# Substitutions in an antibody Fv against a Thermosipho DUF370 protein

The target is a DUF370 domain-containing protein from Thermosipho: MREVVKISNNLFIPRNRIIAILPVSSTVARKLRGMNKVGGKIVNMTFGGESKTILIMDSGHVFVLSKTLEEVDEALWS

The starting Fv, numbered sequentially along each chain: VH: QVQLVQSGAEVKKPGASVKVSCKAFGYTFTRSEMHWVRQAPGQGLEWVGWIIPKNGETRYAQKFQGRVTMTRDTSISTAYMELSRLRSDDTAVYYCARQPGYALIIFDSWGQGTMVTVSS VL: DIQMTQSPSSVSASVGDRVTIACQASQYVLFLVNWYQQRPGKAPQLLIYAAGILQSGVPSRFSGSGSGTDFTLTINSLQPEDFATYYCQQYYSKPLTFGGGTKLEIK

The two are predicted to dock like this:
Amino acid sequence: MREVVKISNNLFIPRNRIIAILPVSSTVARKLRGMNKVGGKIVNMTFGGESKTILIMDSGHVFVLSKTLEEVDEALWS
Amino acid sequence: QVQLVQSGAEVKKPGASVKVSCKAFGYTFTRSEMHWVRQAPGQGLEWVGWIIPKNGETRYAQKFQGRVTMTRDTSISTAYMELSRLRSDDTAVYYCARQPGYALIIFDSWGQGTMVTVSS
Amino acid sequence: DIQMTQSPSSVSASVGDRVTIACQASQYVLFLVNWYQQRPGKAPQLLIYAAGILQSGVPSRFSGSGSGTDFTLTINSLQPEDFATYYCQQYYSKPLTFGGGTKLEIK
Repeated sequence: MREVVKISNNLFIPRNRIIAILPVSSTVARKLRGMNKVGGKIVNMTFGGESKTILIMDSGHVFVLSKTLEEVDEALWS
Repeated sequence: QVQLVQSGAEVKKPGASVKVSCKAFGYTFTRSEMHWVRQAPGQGLEWVGWIIPKNGETRYAQKFQGRVTMTRDTSISTAYMELSRLRSDDTAVYYCARQPGYALIIFDSWGQGTMVTVSS
Repeated sequence: DIQMTQSPSSVSASVGDRVTIACQASQYVLFLVNWYQQRPGKAPQLLIYAAGILQSGVPSRFSGSGSGTDFTLTINSLQPEDFATYYCQQYYSKPLTFGGGTKLEIK
């Protein structure tokens, strides 16, 4: 079953298209900076909030969210 | 404390089936994914497949498609892997491994392993 | 399927040495690589995820690096308890695949 999950008011994602969900850390931030340098597909969905979580898609897109891992997990498993 | 406890060792003849259990403790069984990984004697790790305990959805490595069935019983927090039409090269230790919900694809807890020996 | 190729297959080293283990993916995996340690007779244990993030409780002498196709695990100041086999694993696509393992022997 390939449900669409509401991650935020502006982000609805098919669950089966998510590769990984990671907290923002110094290591992850460094990796993301490298992706921008080579033209990576980083989409800022924080809407002015603090970057807390990244969501990596099978398309190569990486969404940066202001929701915590716990909040995203709740949305995925609710 | 997260713990995965597996059923005991099995000895089977070629052509038989085996069903290995994995009972979960210390976390919400339906808020995670369960993977099965095997290791033949002296060999590396091989992913067999996975199950989502909440809804029973599964995915198997192509090599095992048609011979493996993964199920669960949420009332006793237990996952199962059944492998049919056993061959001698199915001899391995079979591990269950938890993928926590928010990390999706790390195995942060492993069962102790179940040795399955297939011999004629 | 994505193949993960580890090198070397085995290494002997002394306590206090620095050891580096390599892992190469057959295709792009971003930085979605985990490292596991397996002691003889035991289940694997997660050391590192996302190529470089240490799992809770893992000593700081372990580190990981890499992205794309080339990844490394480094153990600084090798300790006797580090005698084990180490596996990389990609999670960019299913089926999930592991490297063939690197057996670390302490001289």

All structures and binding changes here are computational predictions, not measurements.

## Step 1: heavy-chain Ser32 to Trp

This CDR-H1 substitution is predicted to destabilize the complex. Serine only grazes target Trp77, and the much larger tryptophan does no more. The contacts don't explain the loss, though the extra bulk may be hard to accommodate.

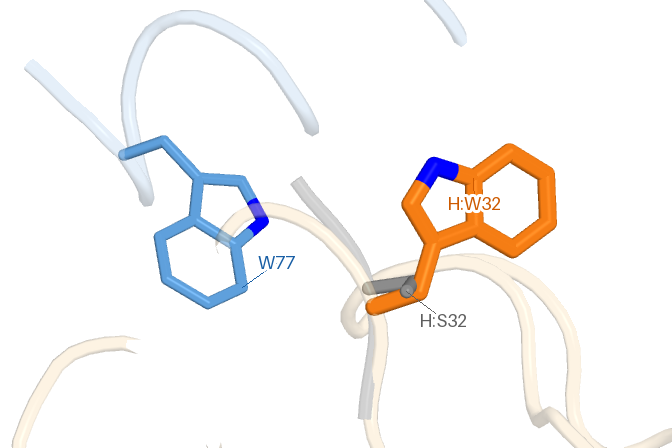
Heavy-chain Ser32 to Trp, with the old side chain gray, the new one orange and target Trp77 blue. In every panel, a dashed line is a polar contact in that particular model; only those that persist from model to model count as bonds in the text.

## Step 2: heavy-chain Asn55 to Val

Valine at this CDR-H2 position leaves the ranking essentially unchanged. Asparagine's faint contact with target Met1 disappears, suggesting that it contributes little. The parent sequence keeps Asn55.

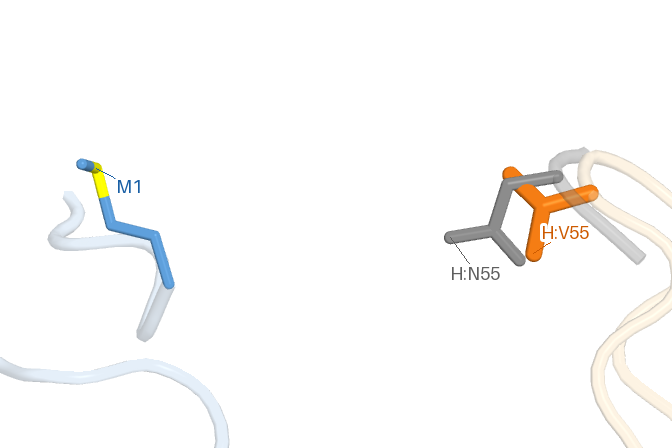
Heavy-chain Asn55 to Val, with target Met1.

## Step 3: light-chain Ala50 to Trp

With tryptophan here in CDR-L2, the design ranks far lower. Alanine rests against Leu22 on a target strand, whereas tryptophan cannot be placed reliably. Lack of room is a plausible but uncertain explanation.

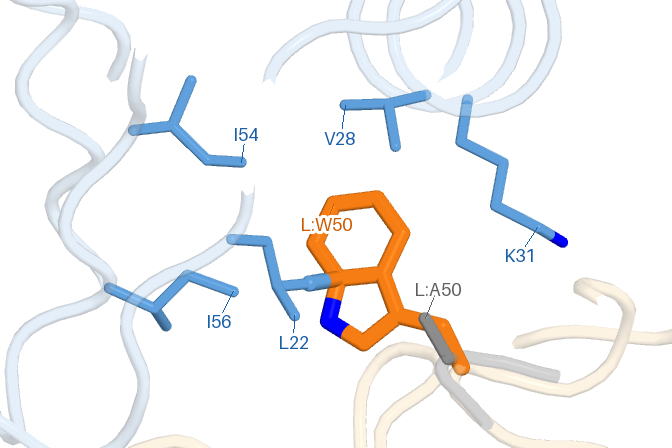
Light-chain Ala50 to Trp, with target Leu22, Val28, Lys31, Ile54 and Ile56.

## Step 4: light-chain Tyr49 to Phe

Predicted stability hardly moves with this framework substitution. Either ring just brushes target Leu22, so the hydroxyl appears dispensable. Tyr49 stays.

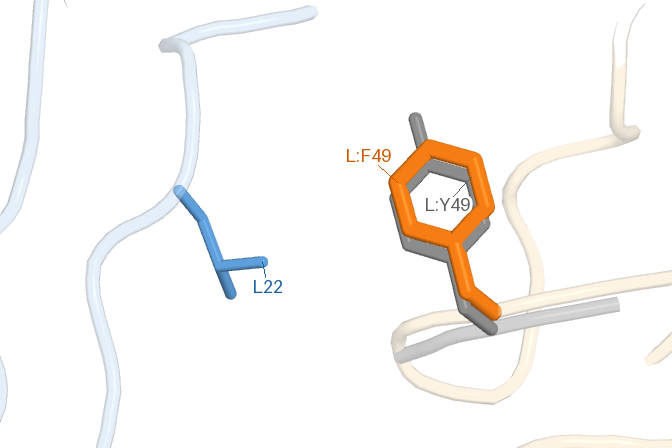
Light-chain Tyr49 to Phe, beside target Leu22.

## Step 5: heavy-chain Glu57 to Asp

Shortening this CDR-H2 side chain is predicted to be neutral. Glutamate has no persistent target contact, and aspartate keeps the charge while making only a glancing one with target Met1. The starting design remains the parent sequence.

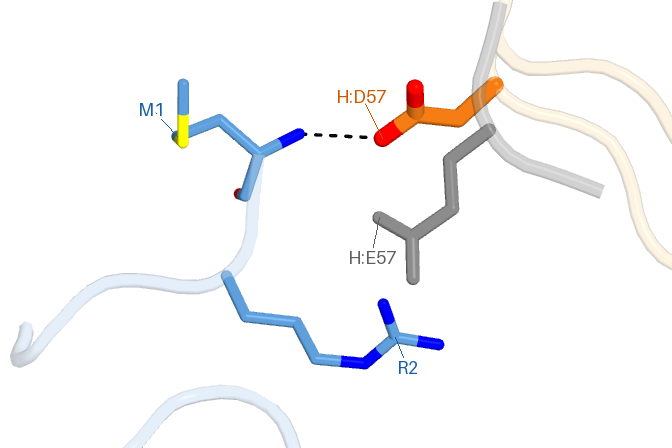
Heavy-chain Glu57 to Asp, with target Met1 and Arg2.

## Step 6: heavy-chain Leu104 to Ile

This CDR-H3 substitution is predicted to stabilize the complex greatly. Leucine scarcely reaches target Ile21, while isoleucine settles against that strand residue and the target's helical Leu69 and Asp73. Nearby, heavy-chain Tyr102 gains a hydrogen bond to the backbone of target Arg15, and heavy-chain Ala103 meets target Ala20.

The two side chains are isomers, so shape is the likely cause: branching closer to the backbone may seat the whole loop more snugly. Ile104 joins the parent sequence.

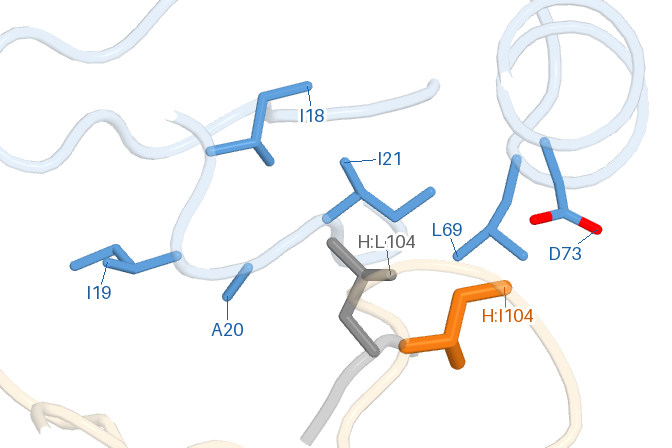
Heavy-chain Leu104 to Ile, with target Ile18 through Ile21, Leu69 and Asp73.

## Step 7: heavy-chain Gly101 to Asp

Aspartate in this part of CDR-H3 ranks far below the new parent sequence. Glycine lightly touches target Asp73 and Trp77. Its replacement makes a backbone hydrogen bond to Trp77 but brings a negative charge close to Asp73. Repulsion probably outweighs the gains, and heavy-chain Tyr102 and Ile104 also lose their packing against target Arg15 and Asp73, respectively.

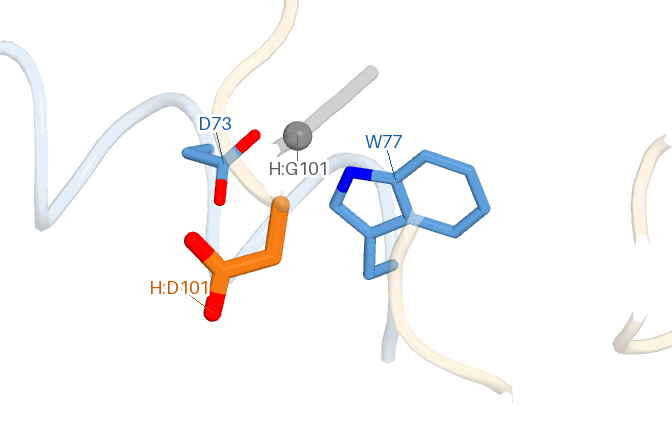
Heavy-chain Gly101 to Asp, with target Asp73 and Trp77.

## Step 8: light-chain Ala50 to Tyr

Tyrosine is predicted to destabilize the complex severely. It keeps alanine's contact with target Leu22 and adds a hydrogen bond to the backbone of target Ile21, but heavy-chain Ile104 loses target Asp73. Taken with the tryptophan result, this suggests that a large ring here disturbs the fit by more than a hydrogen bond can repay.

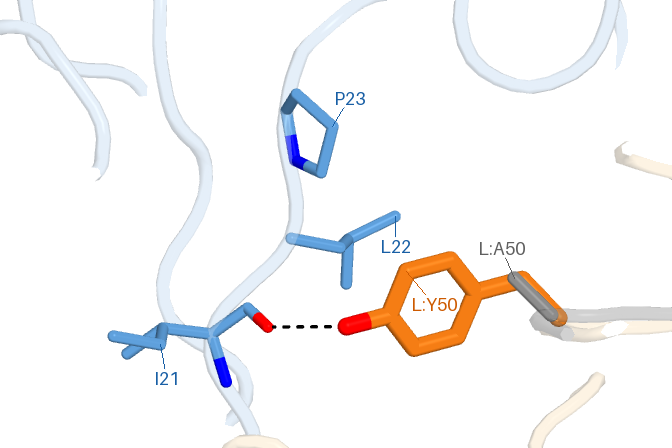
Light-chain Ala50 to Tyr, with target Ile21, Leu22 and Pro23.

## Step 9: heavy-chain Ile106 to Tyr

This CDR-H3 variant ranks higher and becomes the parent sequence. Neither residue touches the target consistently, and light-chain Leu32 loses its contact with target Ala20, so the contacts don't explain the gain. An indirect effect on loop shape is possible.

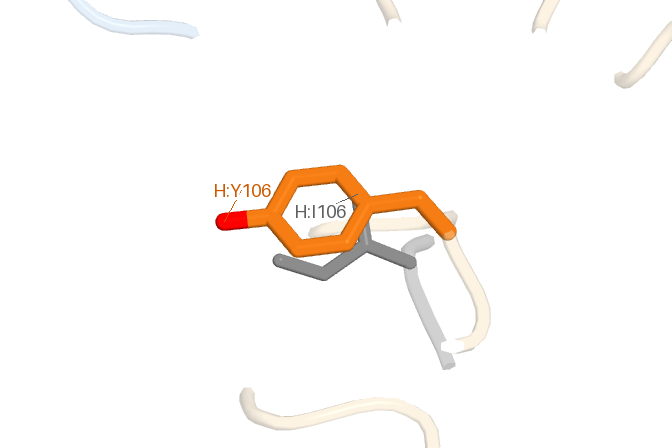
Heavy-chain Ile106 to Tyr, with no target residue near enough to draw.

## Step 10: heavy-chain Gln99 to Glu and Ile105 to Pro

Together, these CDR-H3 substitutions are predicted to stabilize the complex, and both are carried forward. Position 99 has no lasting target contact either way. Ile105 only skims target Ile19, whereas proline lies against target Ala20 and Leu22. Light-chain Leu32 regains target Ala20, although heavy-chain Ile104 loses target Leu69 and Asp73, and light-chain Phe31 loses target Leu22.

Proline may stiffen the loop while covering the hydrophobic strand, but its effect cannot be separated from the glutamate's.

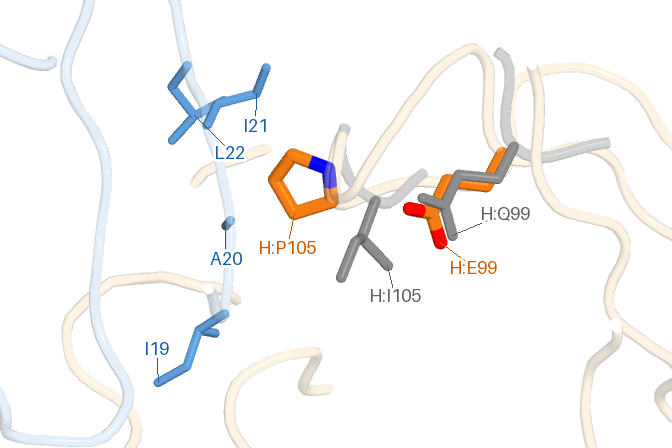
Heavy-chain Gln99 to Glu and Ile105 to Pro, with target Ile19 through Leu22.

## Step 11: light-chain Leu32 to His and Tyr92 to Ala

The pair ranks far lower. In CDR-L1, leucine contacts target Ala20 and Ile56, while histidine keeps Ile56 and trades Ala20 for Ile19. In CDR-L3, alanine gives up tyrosine's contact with target Ile19. A more polar side chain and a missing ring could each leave this greasy surface poorly covered, and either or both may be responsible.

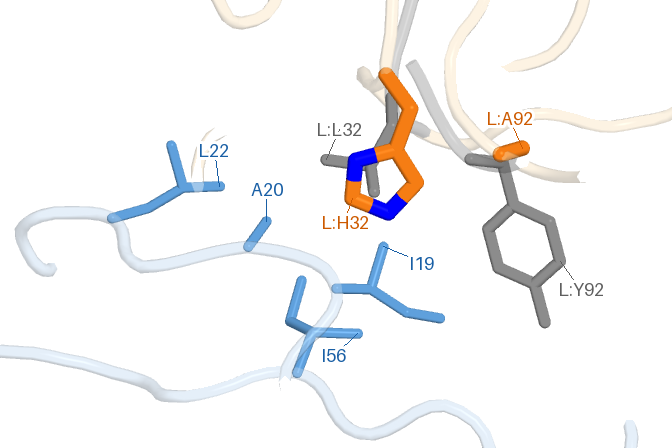
Light-chain Leu32 to His and Tyr92 to Ala, with target Ile19, Ala20, Leu22 and Ile56.

## Step 12: heavy-chain Tyr102 to Val

Valine at this CDR-H3 position is predicted to destabilize the complex. Tyrosine spans target Met1, Arg15, Leu76 and Trp77, hydrogen bonds to the Arg15 backbone, and uses its own backbone to bond with target Asp73. Valine retains only Leu76 and Trp77, and heavy-chain Ile104 loses target Ile21. A new salt bridge between heavy-chain Glu57 and target Arg15 apparently cannot offset the reduced coverage.

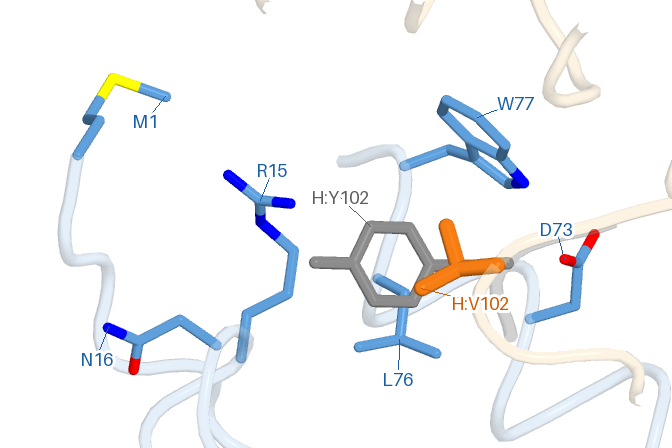
Heavy-chain Tyr102 to Val, with target Met1, Arg15, Asp73, Leu76 and Trp77.

## Step 13: heavy-chain Tyr102 to Phe

Phenylalanine ranks about level with the parent sequence. It preserves tyrosine's contacts except the hydrogen bond to the backbone of target Arg15, which suggests that packing matters more here than that bond. Tyr102 is retained.

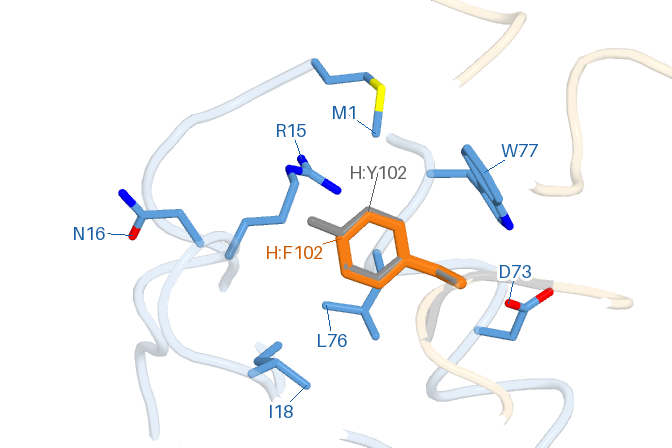
Heavy-chain Tyr102 to Phe, with target Met1, Arg15, Ile18, Asp73, Leu76 and Trp77.

## Step 14: heavy-chain Asn55 to Leu and light-chain Phe31 to Trp

This combination makes no appreciable difference to predicted stability and is not adopted. Asn55 by now rests against target Met1, as does leucine. In CDR-L1, tryptophan keeps phenylalanine's contacts with target Lys31 and Ile54 and adds Leu22 and Ile56. Light-chain Ala50 loses target Leu22, however, so the packing may simply be redistributed.

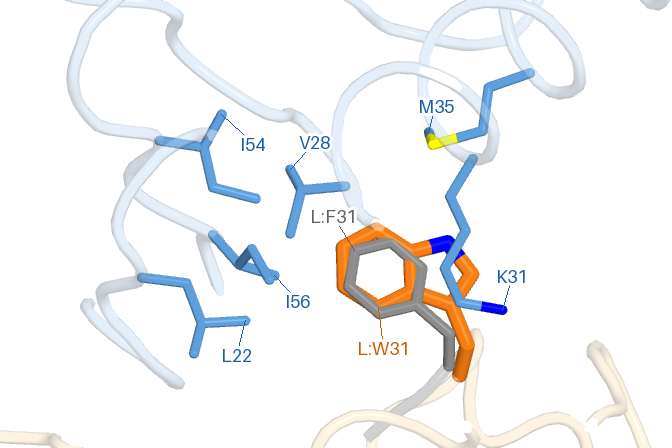
Light-chain Phe31 to Trp, with target Leu22, Val28, Lys31, Met35, Ile54 and Ile56.

## Step 15: heavy-chain Tyr102 to Leu and light-chain Ile53 to Val

The ranking holds roughly steady with this pair, and the parent sequence stands. Leucine loses tyrosine's hydrogen bonds and its contact with target Arg15, which pairs with heavy-chain Glu57. It keeps target Leu76 and Trp77 and, unlike Val102, still reaches Met1. In CDR-L2, both Ile53 and Val53 contact target Thr27. Reach may thus matter more than aromaticity at position 102, though the paired substitution clouds the comparison.

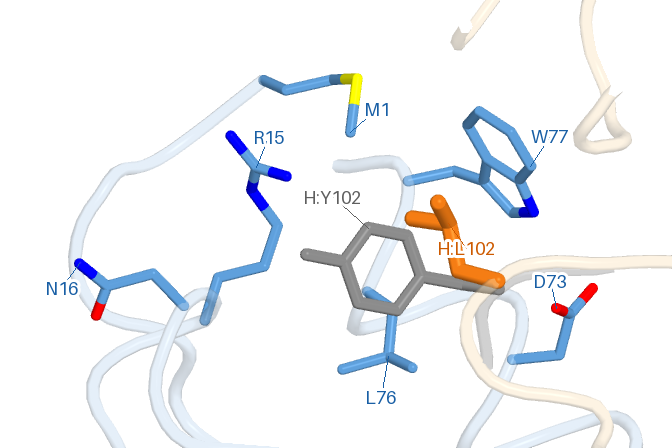
Heavy-chain Tyr102 to Leu, with target Met1, Arg15, Asp73, Leu76 and Trp77.

## The final design and what the predictions favor

The best design ranks far higher than the start and has a confidently predicted interface. It carries heavy-chain Gln99 to Glu, Leu104 to Ile, Ile105 to Pro and Ile106 to Tyr, all in CDR-H3.

Final sequence: VH: QVQLVQSGAEVKKPGASVKVSCKAFGYTFTRSEMHWVRQAPGQGLEWVGWIIPKNGETRYAQKFQGRVTMTRDTSISTAYMELSRLRSDDTAVYYCAREPGYAIPYFDSWGQGTMVTVSS VL: DIQMTQSPSSVSASVGDRVTIACQASQYVLFLVNWYQQRPGKAPQLLIYAAGILQSGVPSRFSGSGSGTDFTLTINSLQPEDFATYYCQQYYSKPLTFGGGTKLEIK

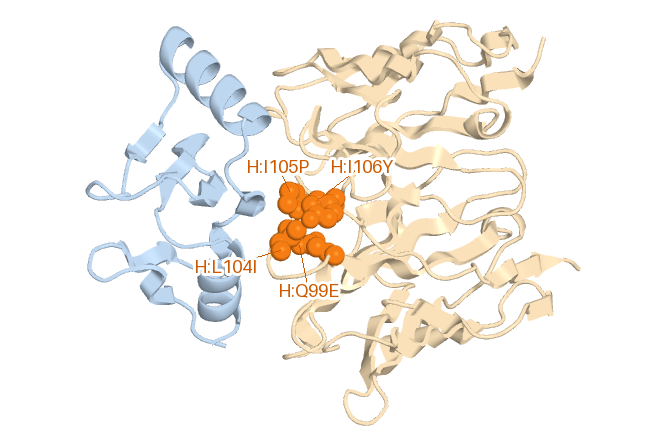
The final complex, with the target pale blue, the binder pale orange and the substituted side chains as orange spheres.

The predictions favor closely fitted hydrophobic cover over the target strand from Ile19 to Leu22. Heavy-chain Ala103, Ile104 and Pro105 supply it, with Ala103 also forming a backbone-to-backbone hydrogen bond with target Ile21. Light-chain Leu32, Tyr49, Tyr92 and the small Ala50 complete that cover, and light-chain Leu30 and Phe31 extend it to target Ile56 and Ile54. Heavy-chain Tyr106 is favored without steady contact.

Around target Leu76 and Trp77, the preference is for an aromatic side chain, or possibly leucine, at heavy-chain position 102. Heavy-chain Arg31 and Lys54, both untested, also contact Trp77, and Arg31 forms a salt bridge with target Glu74.

The predictions disfavor large rings at light-chain 50, tryptophan at heavy-chain 32, valine at heavy-chain 102, a negative charge at heavy-chain 101 beside target Asp73, and giving up hydrophobic bulk at light-chain 32 and 92 together.